Student: This site on ferrous iron transport protein A mixes greasy side chains, charged groups and exposed backbone. How can a small binder cover the first without leaving the others short of partners?

The target sequence is: MAAMTDTSHSDPAAPADRQATEHILGRSLNQTWPAGALPPGTRVTVVPDMNGNGGWQVEFPGTIDAMGAPEPNEHAQALTDELKYWVAFDEPQYDTAGEGPYRKAQIWGRYLKPAGES

The starting minibinder is: VNLPAPAPDDDGRPLYAVAVPYDDDDDDGLYNFRIRVSYADDDDGEIVLATFSVSNISAEEAGRIARRAAREVAKNPSLAAALSGLMLHPYPPQ

Computed backbone of the complex, before any changes:
Amino acid sequence: MAAMTDTSHSDPAAPADRQATEHILGRSLNQTWPAGALPPGTRVTVVPDMNGNGGWQVEFPGTIDAMGAPEPNEHAQALTDELKYWVAFDEPQYDTAGEGPYRKAQIWGRYLKPAGES
Amino acid sequence: VNLPAPAPDDDGRPLYAVAVPYDDDDDDGLYNFRIRVSYADDDDGEIVLATFSVSNISAEEAGRIARRAAREVAKNPSLAAALSGLMLHPYPPQ
Repeated sequence: MAAMTDTSHSDPAAPADRQATEHILGRSLNQTWPAGALPPGTRVTVVPDMNGNGGWQVEFPGTIDAMGAPEPNEHAQALTDELKYWVAFDEPQYDTAGEGPYRKAQIWGRYLKPAGES
Repeated sequence: VNLPAPAPDDDGRPLYAVAVPYDDDDDDGLYNFRIRVSYADDDDGEIVLATFSVSNISAEEAGRIARRAAREVAKNPSLAAALSGLMLHPYPPQ
């Protein structure tokens, strides 16, 4: 008796993904969740850059992932106080260079739109 | 079970990782890399265990990450599944 009322998902792979990433990069991922940041489990839409710059060609759904807490975006083009989030994708995605498939990525906060109905 | 569990000792071949740039930055020595971890290449090609990417890093750093990926997957083959499909570091706007 499946219904469309299930609104909660979390990715059980988050601990393994974090461990693998930390091993490969040789450093710990942030685990201190900033106040006001989107919490893990938040449904989002990843959106392409308005000018066609950036990594993604189309909008696609995902979930803020617990593999790591968001980090300050220190890139020169970052928005004020922008965070970078780990996002688990609902479906594999390819970037604008045609590389992939990807199932998780760290994504700038400006490219995340919280789902309006969650 | 005869499922393909990538054991480093199963066929005696060492693991390799290769970092391949795929989206040239125009210069700063920073590139986006696709990293593949596989059994050693042979006449019939390679058996790929994991593929992931790292954006906006130097070739030297990408090489270090690739070599570390090969070592860590050899120690713990379940890491191959966890790494596959990850994009580490965000794609910056151009």

Tutor: It begins with two helices against the target helix bearing Ala20, His23 and Ile24, while its fourth strand pairs with the target strand around Lys104 and Gln106. All the structures and outcomes here are computational predictions, not measured in any experiment.

Student: What about arginine in place of Glu72 in the binder's first helix, with serine in place of Ala81 in its second?

Tutor: That mutant is expected to be a weaker binder. Arg72 keeps the glutamate's contact with target His23 but leaves Ile24, while Ser81 gains a backbone hydrogen bond to target Arg103. The binder's tail also loses some packing. Neither substitution can be blamed individually, and the starting sequence remains the working design.

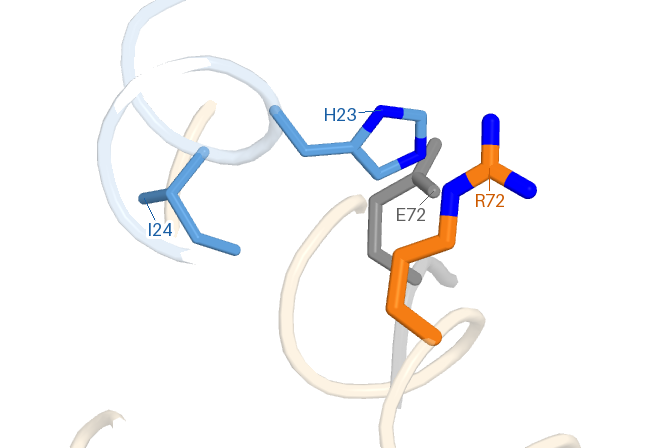
Arginine in place of Glu72 near target His23 and Ile24, with the old side chain gray, the new one orange and target residues blue. Throughout, dashed lines are the polar contacts of just the one model drawn; the text goes by what most predictions agree on, which may be fewer bonds.

Student: And lysine in place of Gly85, just before the binder's fourth strand, with tryptophan in place of Pro92 in its tail?

Tutor: The calculation disfavors the pair. Gly85 bonds backbone to backbone with target Arg103 and Lys104, whereas lysine merely rests against Arg103, and neighboring backbone bonds vanish too. Trp92 keeps target Trp108, trading His75 for Gly54 and Tyr111. Disrupted backbone pairing is a plausible cost, though the tryptophan may contribute.

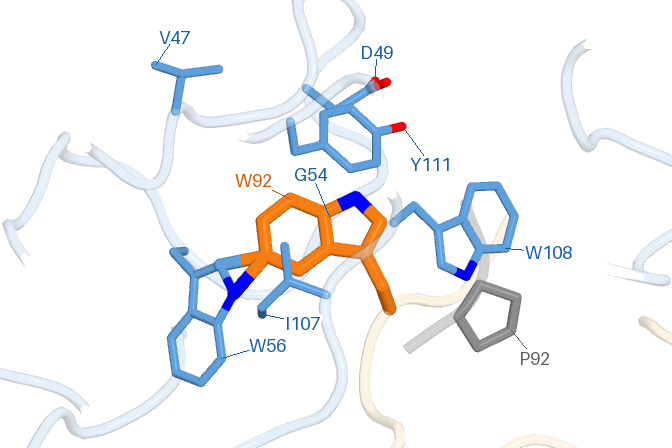
Tryptophan in place of Pro92, with target residues including Gly54, Trp108 and Tyr111.

Student: How does glutamine in place of Arg34, on the binder's second strand, fare?

Tutor: Predicted binding is essentially unchanged. The arginine's salt bridge to target Glu99 becomes a neutral hydrogen bond, suggesting that the charge adds little, perhaps because water competes for it. Arg34 stays.

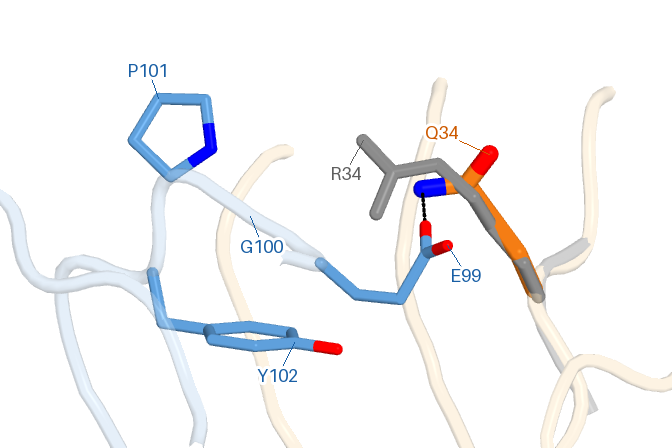
Glutamine in place of Arg34, with target Glu99 through Tyr102.

Student: Suppose the binder has proline in place of Gly85 and, in the tail, serine in place of Pro90?

Tutor: It is less likely to bind, by the model. Proline has no amide hydrogen to donate, and the backbone bonds to target Arg103 and Lys104 disappear. Ser90 exchanges packing on target Lys84, Gln106 and Trp108 for a backbone bond to Gln106, while binder Met87 loses its own. I suspect the strand pairing again, although both glycine replacements come with a second change.

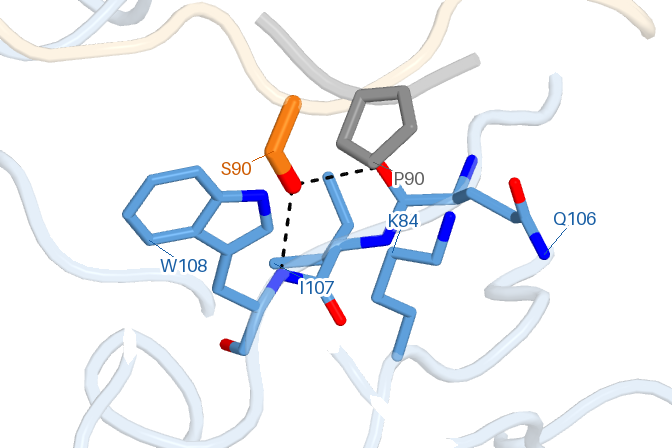
Serine in place of Pro90, with target Lys84, Gln106, Ile107 and Trp108.

Student: What does phenylalanine in place of Leu86 do within that binder strand?

Tutor: It is predicted to be harmful. Leucine lies against target Lys104, and the ring additionally reaches Asp17, Met67, Trp86 and Arg103. Those extra contacts don't explain the result, though a bulky ring may fit awkwardly among the charged groups.

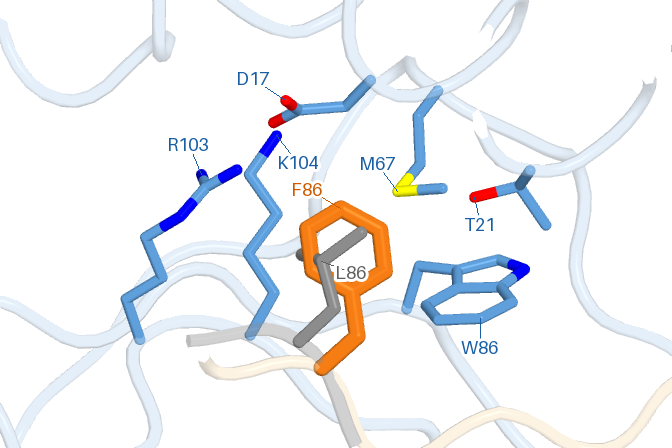
Phenylalanine in place of Leu86, with target residues including Asp17, Trp86, Arg103 and Lys104.

Student: And aspartate in place of Ser84, in the loop after the binder's second helix?

Tutor: Predicted binding is improved, so this becomes the working design. Both residues bond to target Arg103 through the backbone. Further along, binder His89 gains hydrogen bonds to target Lys84 and Gln106, as Pro90 leaves Lys84. The negative charge might complement the target's basic Arg103 and Lys104, or steady the loop, but no new salt bridge appears.

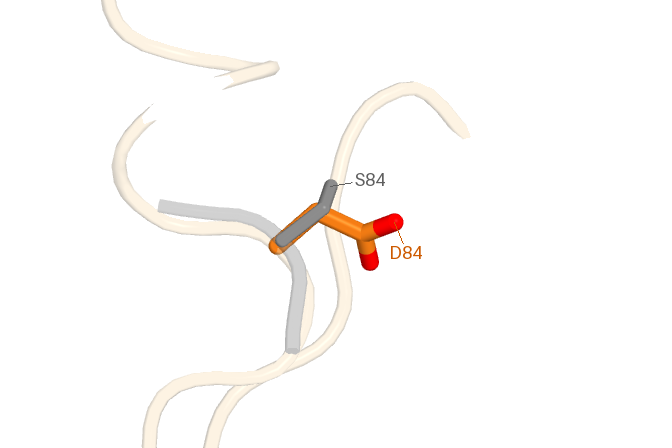
Aspartate in place of Ser84, with no target residue near enough to be drawn.

Student: With Asp84 kept, what about alanine in place of Arg64 in the binder's first helix?

Tutor: The substitution is predicted to be harmless, without being helpful. Arginine only grazes target Leu25, and alanine makes no lasting contact, so the position seems peripheral. The working design keeps its arginine.

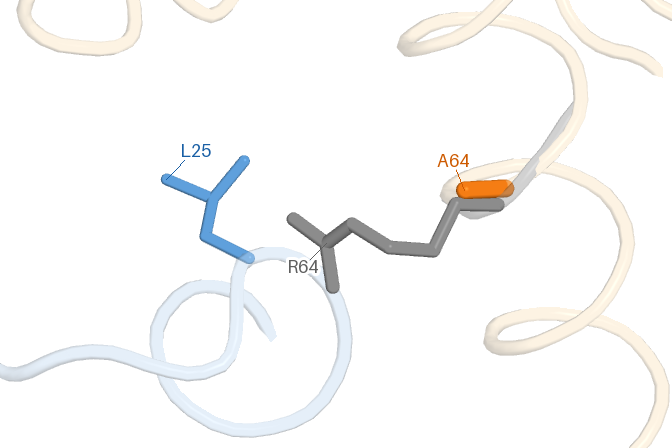
Alanine in place of Arg64, with target Leu25.

Student: How about threonine in place of the binder's Arg34?

Tutor: The calculation has no real preference. In the working design, arginine forms its salt bridge with target Glu99 and a hydrogen bond with Tyr102. Threonine keeps just a hydrogen bond to Glu99, while binder Tyr22 settles against target Ala97 and Glu99, possibly compensating.

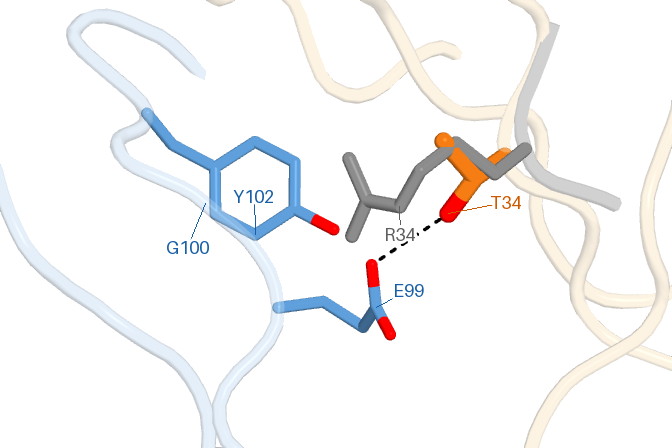
Threonine in place of Arg34, with target Glu99, Gly100 and Tyr102.

Student: What happens with phenylalanine in place of Ala69, in the binder's first helix?

Tutor: Predicted binding is reduced. Either side chain touches target Ile24. Some contacts form nearby, but binder Ala82 leaves target Ala16, and binder His89 loses its bonds to target Lys84 and Gln106. The ring may be too large for this spot, shifting the binder.

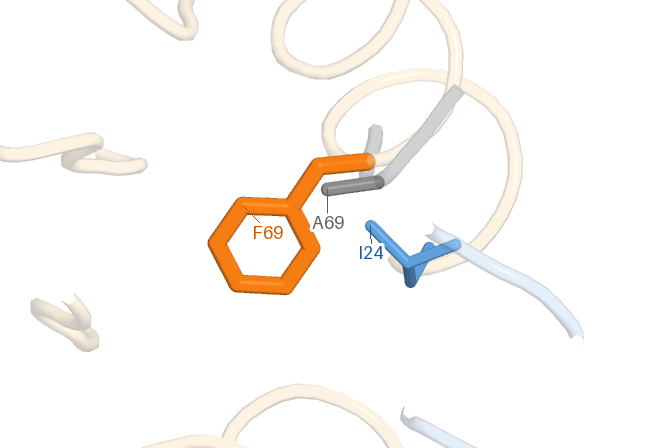
Phenylalanine in place of Ala69, with target Ile24.

Student: And leucine in place of Arg34 together with serine in place of Leu86, both on binder strands?

Tutor: The pair is disfavored by the calculation. Leu34 cannot hydrogen-bond through its side chain and hardly reaches target Glu99 or Tyr102. Ser86 gives up leucine's packing on target Lys104. Since position 34 tolerates other changes, I suspect the serine, but the two aren't separated.

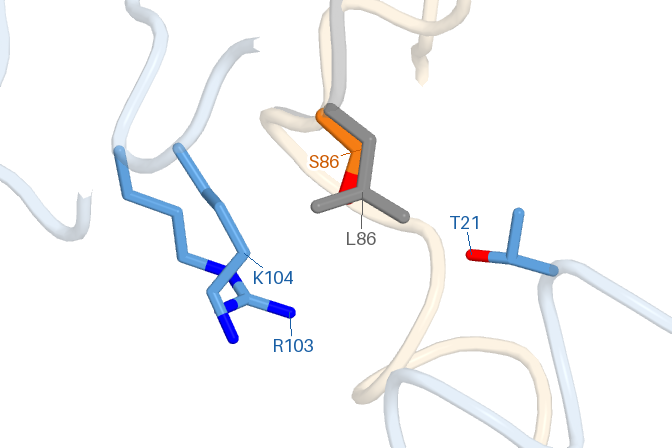
Serine in place of Leu86, with target Thr21, Arg103 and Lys104.

Student: What about isoleucine in place of Pro92 in the binder's tail?

Tutor: That mutant is about as likely to bind, by the model. Proline sits against target Trp108, and isoleucine against His75 instead. One modest nonpolar contact apparently stands in for another, and Pro92 stays.

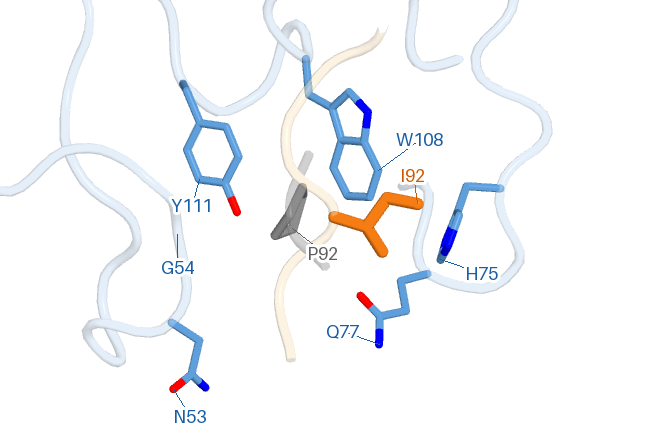
Isoleucine in place of Pro92, with target residues including His75 and Trp108.

Student: Suppose the binder takes tyrosine in place of Ala81 in its second helix and tyrosine in place of Leu88 in its fourth strand?

Tutor: It is expected to be a weaker binder. Position 81 keeps its backbone bond to target Arg103. Tyr88 retains target Leu25 and Trp86, loses Thr21, reaches Gln106 and hydrogen-bonds to Arg27. Compact leucine may suit that greasy patch better, but Tyr81 could also be responsible, as neighboring Ala82 loses target Ala16.

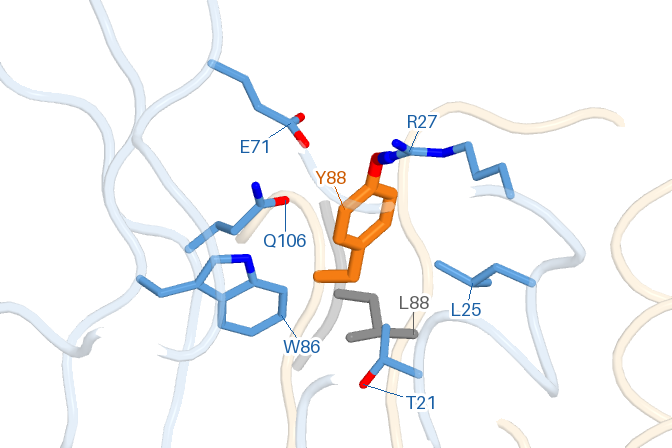
Tyrosine in place of Leu88, with target residues including Leu25, Arg27 and Trp86.

Student: And tyrosine in place of the binder's Arg34?

Tutor: Predicted binding stays about level. Tyrosine still lies against target Glu99, and a hydrogen bond to Asp95 replaces the salt bridge and the bond to Tyr102. This acidic loop seems to accept quite different polar partners.

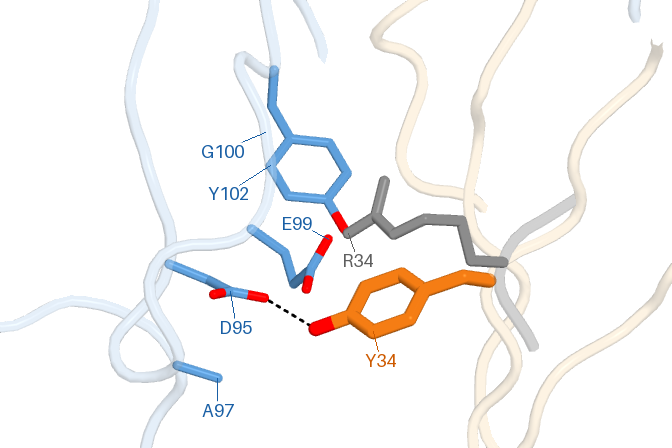
Tyrosine in place of Arg34, with target residues including Asp95, Glu99 and Tyr102.

Student: Does tryptophan in place of Tyr91, in the binder's tail, change anything?

Tutor: It is predicted to be harmless, and no more. The larger ring extends from target Gly55 to Gly54 and Trp56, but binder Leu88 leaves target Leu25 and binder His89 loses its hydrogen bonds. Gains and losses may cancel, and Tyr91 stays.

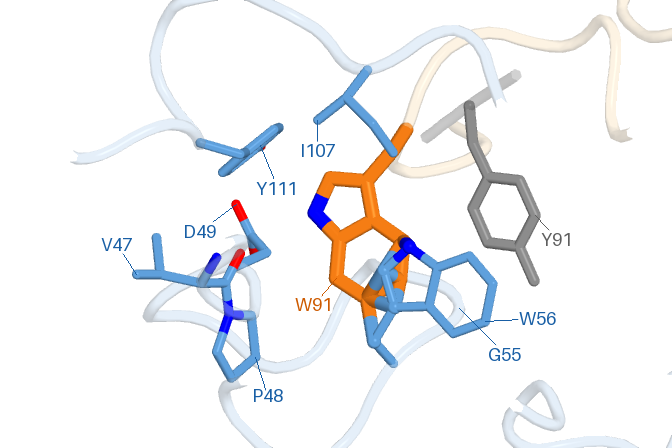
Tryptophan in place of Tyr91, with target residues including Gly55 and Trp56.

Student: What about leucine in place of Glu72 in the binder's first helix?

Tutor: This mutant is expected to be a much stronger binder and becomes the working design. Glutamate lies against target His23 and Ile24, whereas leucine covers Ala20 and His23. Binder Arg68 also gains hydrogen bonds to the backbone of target Ile24 and Leu25. Leucine probably spares the cost of stripping water from a charge on this largely nonpolar face, a cost that the earlier arginine would share.

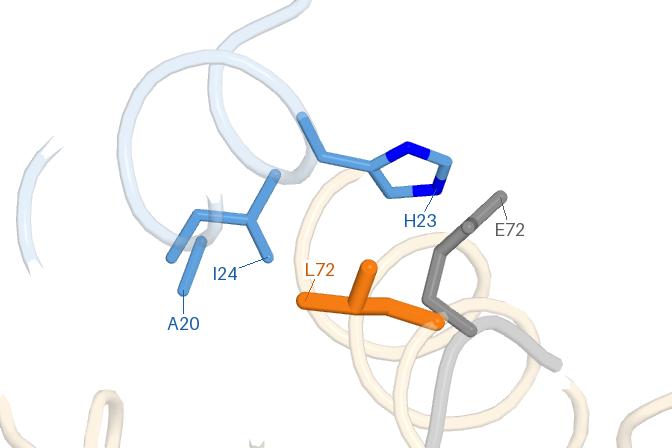
Leucine in place of Glu72, with target Ala20, His23 and Ile24.

Student: Keeping Asp84 and Leu72, what about serine in place of Ala82 in the binder's second helix, with glycine in place of Pro90 in its tail?

Tutor: The calculation favors the pair, and both are kept. Ser82 preserves alanine's contact with target Ala16 and its backbone bond to Arg103. Gly90 largely gives up proline's packing on target Gln106 and Trp108, but binder His89 gains a backbone bond to Trp108 and binder Tyr91 reaches target Trp56. Glycine's flexibility may let the tail settle, though neither substitution can take the credit alone.

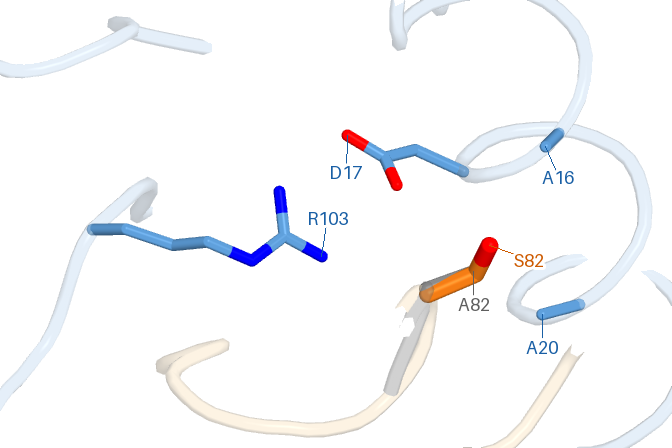
Serine in place of Ala82, with target Ala16, Asp17, Ala20 and Arg103.

Student: Which design comes out best overall?

Tutor: The one carrying Leu72, Ser82, Asp84 and Gly90. It is expected to be a far stronger binder than the start, and its interface is modelled with confidence.

Its sequence is: VNLPAPAPDDDGRPLYAVAVPYDDDDDDGLYNFRIRVSYADDDDGEIVLATFSVSNISAEEAGRIARRAARLVAKNPSLAASLDGLMLHGYPPQ

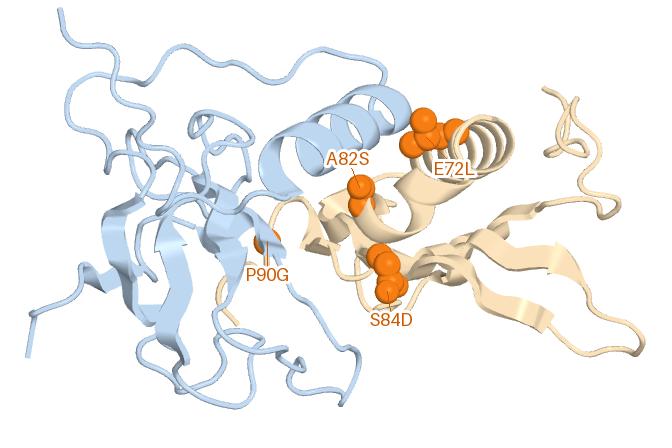
The final complex, with the target pale blue, the binder pale orange and side chains that differ from the start as orange spheres.

Student: So what does this target want from a binder?

Tutor: The predictions favor nonpolar cover for the target helix, especially leucine at binder position 72, with Phe52, Ile65 and Leu83 on target Ile24 and a small residue at 69. They also favor backbone hydrogen bonds from binder positions 81, 82, 84, 85, 87 and 89 along target Arg103 to Trp108, with aspartate at 84 and probably glycine at 85. Binder Leu86, Met87 and Leu88 supply medium-sized hydrophobic side chains along that strand, and Ser82 with Gly90 is favored as a pair.

Binder position 34 accepts various polar residues, 64 can be trimmed, 91 takes either aromatic tried, and 92 takes proline or isoleucine. The predictions argue against charge at 72, bulky rings at 69, 86 and possibly 88, and changes that break the backbone pairing, even when they add contacts elsewhere.